The target is a DUF4296 domain-containing protein from Candidatus Uhrbacteria, possibly just one domain of it, and the binder is a nanobody of 113 residues.

Target sequence: MNKLILSLAAVSFLGAGCFSQPSDSITPEPIAAPPQEVPSATVPVMNSAAKTESLNLMLEVGQLLIDASTAGVDATQLSAWEEEGYVGSRAIRDEDYEAAVTAFTGLRAKLVAAIAAAQ

Starting nanobody: QVQLQESGGGLVQAGGSLRLSCAASGNIFSILAMGWYRQAPGKEREFVAAIFSTGRTDYADSVKGRFTISRDNAKNTVYLQMNSLKPEDTAVYYCASISGRYWGQGTQVTVSS

The site lay on the target's helices. At the start, the nanobody's CDR2 loop faced target S79, E82, E83 and Y86, CDR1 met target I66 and E82, and CDR3 reached target Q63, I66 and Y86. All structures and binding effects here were computed, not measured. Every mutation was made in the nanobody.

## Step 1: L32Y+S99A

Predicted binding after L32Y+S99A was weaker than at the start. In CDR1, tyrosine kept leucine's contact with target I66 and added a backbone hydrogen bond to target E82. In CDR3, alanine only grazed target M58 and G62, much as serine had. The pose shifted, but these contacts did not explain the loss. Neither mutation was kept.

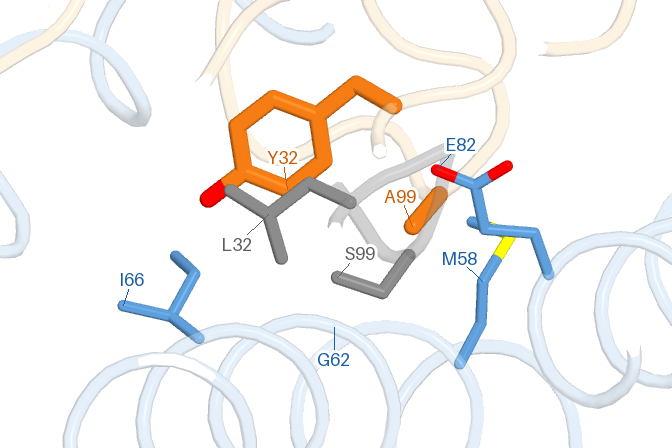
L32Y+S99A, with old side chains in gray, new ones in orange, and target M58, G62, I66 and E82 in blue. In every panel, a dashed line is a polar contact in that particular model; the text follows the consensus of the predictions, so the two can differ.

## Step 2: I31T+S99A

With I31T+S99A installed, the nanobody was predicted to be an inferior binder. Threonine's hydroxyl turned a faint CDR1 contact with target S69 into a hydrogen bond, while binder A99 again hardly reached the target, and the pose moved. A new hydrogen bond was no guarantee of improvement, and the starting design stayed.

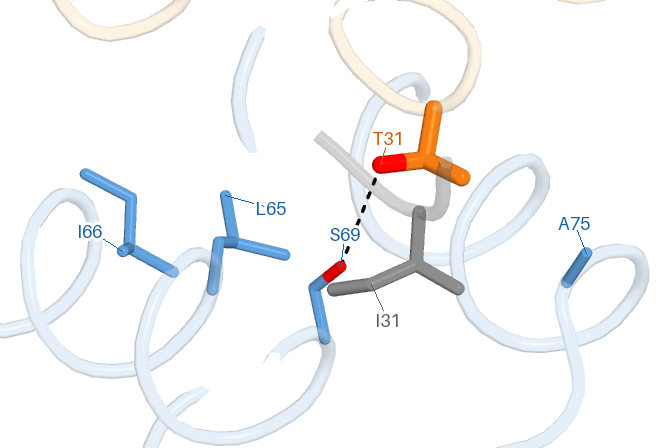
I31T beside target L65, I66, S69 and A75.

## Step 3: L32N+S99F

Introducing L32N+S99F gave far tighter modelled binding. In a shifted pose, binder F99 lay against target M58, G62, L65, E82 and G85. Glycines leave shallow hollows on a helix, and the ring plausibly filled space that serine and alanine could not. Binder N32 gave up target I66 for a backbone hydrogen bond to target E82. Either mutation could have contributed, and both were carried into the best design so far.

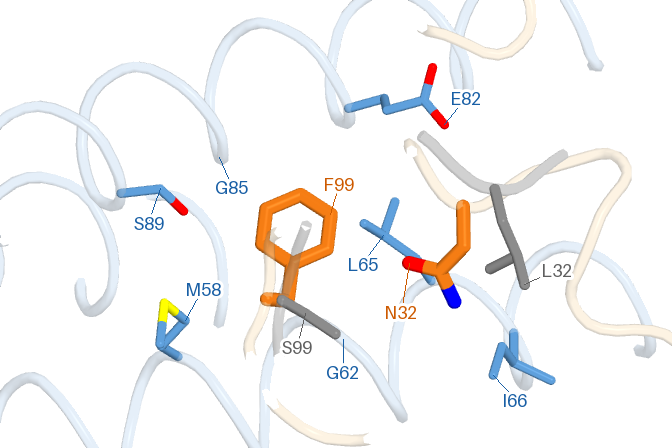
L32N+S99F among target M58, G62, L65, I66, E82 and G85.

## Step 4: I28K+D58W

Against the best design so far, I28K+D58W was computed to be far weaker, and it was discarded. Binder I28 in CDR1 had made no lasting contact, whereas D58 in CDR2 had hydrogen-bonded to target Y86. Bulky tryptophan may have disrupted that pairing, but the variant could not be placed reliably, so its contacts were unknown.

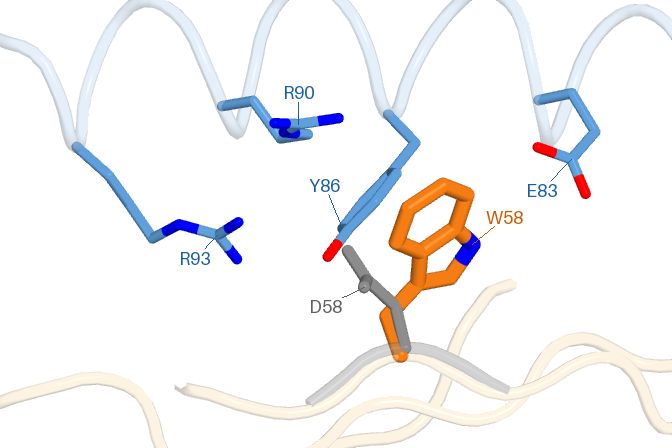
D58W laid onto the earlier design's pose, near target E83, Y86, R90 and R93.

## Step 5: F52H+I98S

The F52H+I98S variant was expected to bind far less avidly. In CDR2, histidine retained target E83 and Y86 but lost E82. In CDR3, serine met target G62, giving up isoleucine's contact with target Y86 and its backbone hydrogen bond to target S89. The pose shifted and binder F99 left target G62. The loss of hydrophobic surface probably outweighed new salt bridges from binder D58 to target R90 and R93. The pair was dropped.

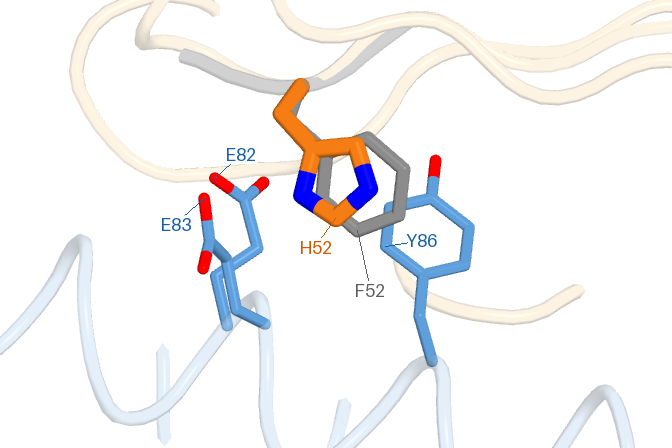
F52H near target E82, E83 and Y86, with the old binder laid onto the new pose.

## Step 6: D58E+R101M

Predicted binding after D58E+R101M was about the same, so neither was adopted. The longer glutamate still touched target Y86 but lost the hydrogen bond, and binder A50 slipped off that ring. In CDR3, methionine lost arginine's hydrogen bond to target Q63 but spread across target L59, G62, Q63 and I66. Added packing may have offset the lost polar contacts.

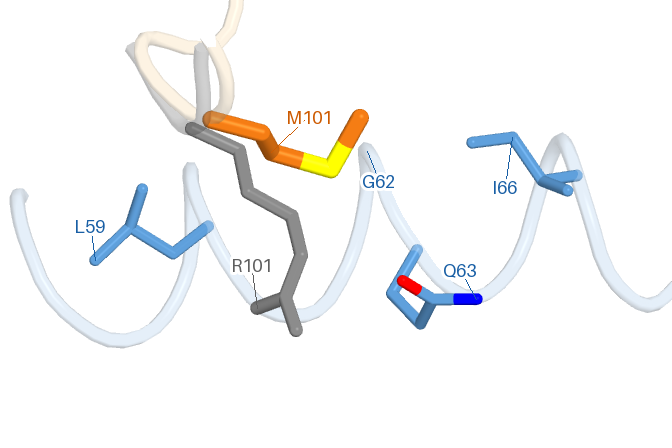
R101M alongside target L59, G62, Q63 and I66.

## Step 7: I31Y+D58S

With I31Y+D58S in place, the model gave a far inferior binder. Binder I31 had rested on target I66 and S69, whereas the larger tyrosine met target S69, A75, L78 and S79 in a shifted pose. Binder S58 kept the hydrogen bond to target Y86, but binder S53 lost its bond to target S79. Tyrosine may have disturbed CDR2, or the missing charge may have mattered. Both were set aside.

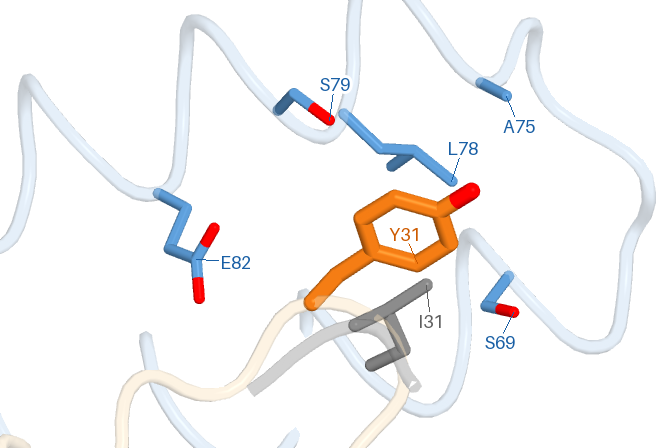
I31Y near target S69, A75, L78 and S79, with the old binder laid onto the new pose.

## Step 8: R101S+Y102M

Introducing R101S+Y102M left computed binding roughly steady. Serine lost the hydrogen bond to target Q63 and only brushed target L59, while methionine gave up tyrosine's contact with target I66. This end of CDR3 therefore seemed to contribute little. The best design so far was unchanged.

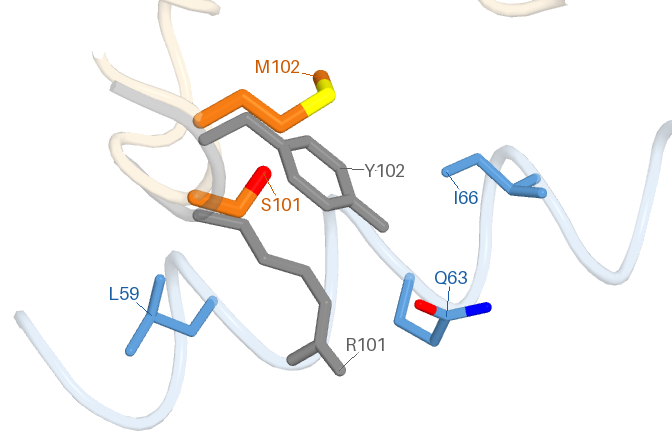
R101S+Y102M with target L59, Q63 and I66.

## Step 9: A33G+F99S

Compared with the best design so far, A33G+F99S was far weaker in the prediction. Glycine in CDR1 kept the backbone hydrogen bond to target E82 but lost alanine's packing there. Serine merely skimmed target M58 and G62, vacating the patch the ring had covered. Since binder N32 was still present, this pointed to phenylalanine as the likelier source of the gain in step 3, though A33G clouded the comparison. The variant was rejected.

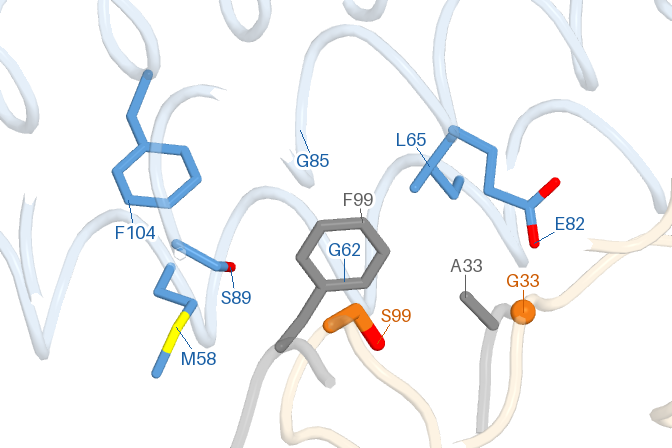
A33G+F99S with target M58, G62, L65, E82, G85 and F104.

## Step 10: I31S+R101H

The I31S+R101H variant was expected to bind about as well as the best design so far, and did not replace it. Serine lost isoleucine's close fit against target I66 and S69, while histidine preserved the hydrogen bond to target Q63 but left target L59. Binder I98 also lost its backbone bond to target S89. None of the lost contacts appeared essential.

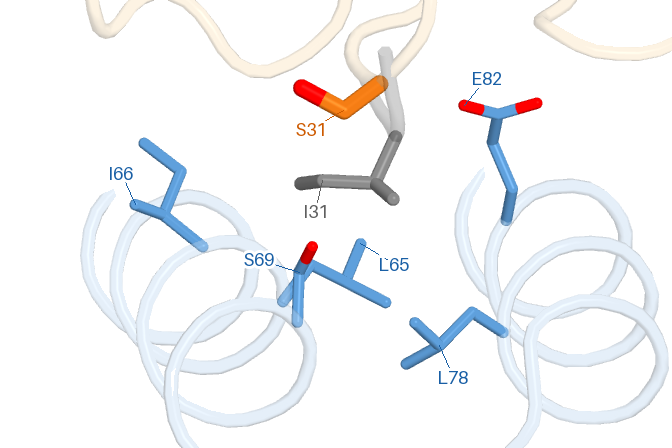
I31S near target L65, I66, S69, L78 and E82.

## Step 11: N32T+F52V

Modelled binding after N32T+F52V was weaker. Threonine preserved the backbone hydrogen bond to target E82. Valine reached only target E83, losing the ring's contacts with target E82 and Y86, which made it the likelier cause. Binder D58 again gained salt bridges to target R90 and R93 without rescuing the design, and the pair was dropped.

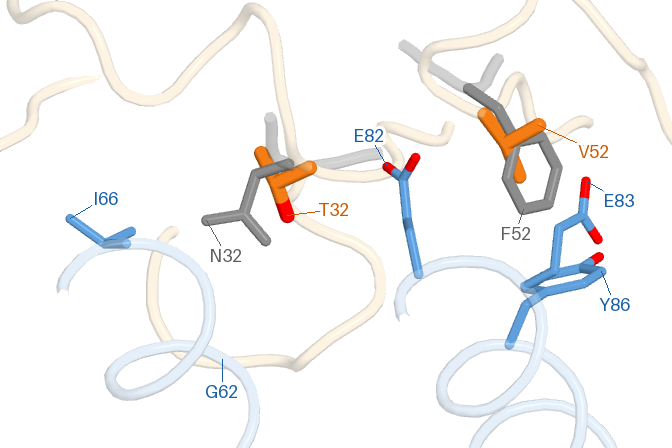
N32T+F52V with target G62, I66, E82, E83 and Y86.

## Step 12: T54Q+R56N

Carrying T54Q+R56N in CDR2, the nanobody was predicted to be a poorer binder. Glutamine made fuller contact with target S79 than threonine had, but asparagine replaced arginine's salt bridge to target E83 with a hydrogen bond. That acidic residue probably preferred a positively charged partner able to reach it. Neither mutation was retained.

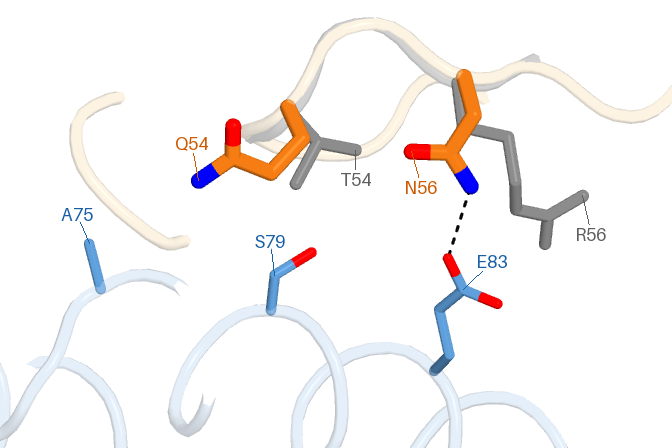
T54Q+R56N near target A75, S79 and E83, with the old binder laid onto the new pose.

## Step 13: I28V+A33F

Introducing I28V+A33F loosened predicted binding. Binder position 28 still made no stable contact. Binder F33 kept alanine's interactions with target E82 and added target Y86, but the pose shifted, costing binder R56 its packing against target E83 and binder I98 its backbone bond to target S89. The ring may have been too bulky for this spot, and the variant was left behind.

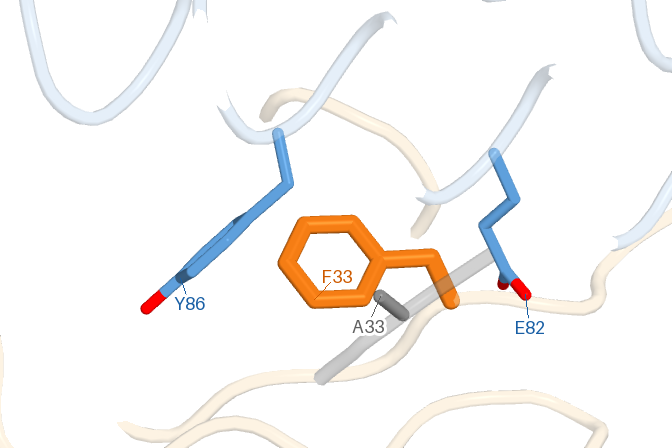
A33F beside target E82 and Y86.

## Step 14: F52Y+D58Y

Set against the best design so far, F52Y+D58Y was computed to be far weaker and was not kept. Both original CDR2 residues had touched target Y86, so the larger tyrosines might have crowded it. No dependable pose emerged to test that idea.

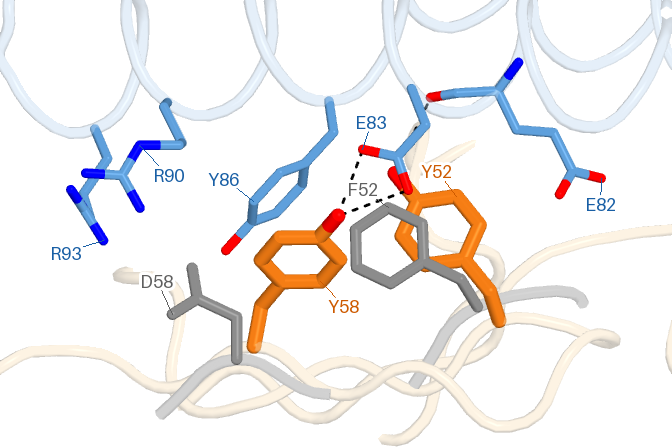
F52Y+D58Y with target E82, E83, Y86, R90 and R93.

## Step 15: A33G+S53R

The A33G+S53R variant was expected to bind more avidly. In CDR2, arginine kept serine's hydrogen bond to target S79 and the backbone bond to target E82. It lost the side-chain bond to E82, but lay along target L78 and E82 and hydrogen-bonded to the backbone of target A75, a reach that suited its long stem and polar tip.

Binder G33 held its backbone bond to target E82 without alanine's packing. Elsewhere, binder D58 gained a salt bridge to target R93, binder I98 met target E82 and binder F99 met target Y86, while contacts with target S69 and S89 were lost. Arginine's reach offered a plausible explanation, though glycine may have helped the loops settle. Both mutations joined the best design so far.

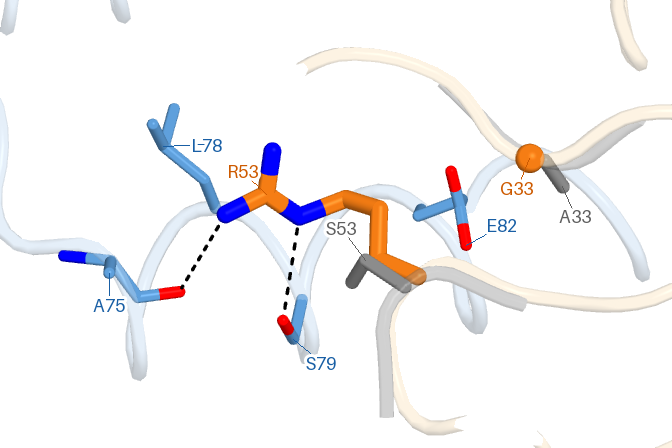
A33G+S53R with target A75, L78, S79 and E82.

## Step 16: F52Y+R56K

Predicted binding after F52Y+R56K was far weaker. Tyrosine kept target Y86 but lost E82 and E83, and lysine, despite its charge, did not maintain the salt bridge to target E83. The pose shifted, and binder R53 let go of target A75 and L78. Even conservative mutations seemed to upset the fit of CDR2, and these were discarded.

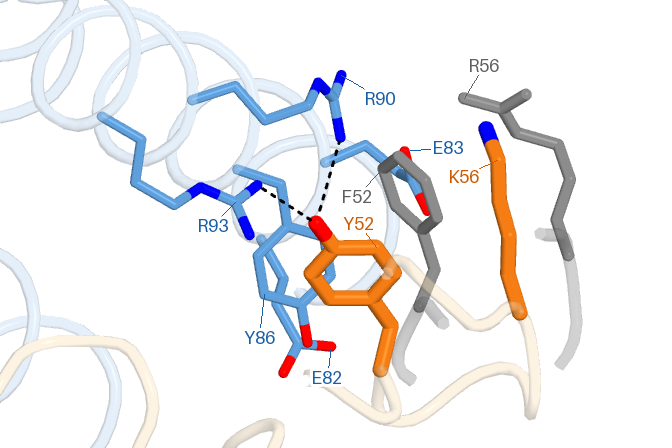
F52Y+R56K with target E82, E83, Y86, R90 and R93.

## What this target wants

The best design overall came from step 15. It carried L32N+A33G+S53R+S99F, had a confidently modelled interface, and was predicted to bind far better than the start.

Final nanobody: QVQLQESGGGLVQAGGSLRLSCAASGNIFSINGMGWYRQAPGKEREFVAAIFRTGRTDYADSVKGRFTISRDNAKNTVYLQMNSLKPEDTAVYYCASIFGRYWGQGTQVTVSS

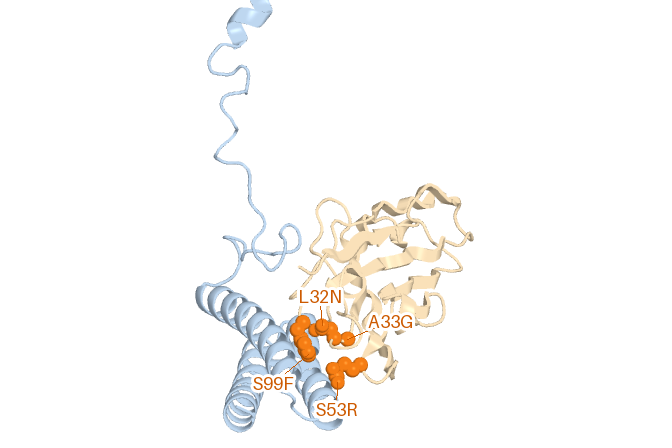
The whole final complex, with the target in pale blue, the binder in pale orange and side chains that differ from the start as orange spheres.

Because mutations came in pairs, preferences at single positions remain inferences. The predictions favored phenylalanine at binder position 99, covering the patch around target M58, G62, L65 and G85. They also favored a close fit around target E82, E83 and Y86, with binder F52 and I98 supplying hydrophobic surface, R56 a salt bridge, and position 58 an acidic side chain. A long arginine at binder position 53 did well alongside glycine at 33, whose backbone held target E82.

Binder positions 101 and 102 were forgiving, and 31 tolerated serine. The predictions disfavored designs with a small residue at binder position 99, aromatic bulk at 31, 32, 33 or 58, or any tested replacement of F52 or R56. Extra salt bridges elsewhere did not make up for lost packing at the center of the site.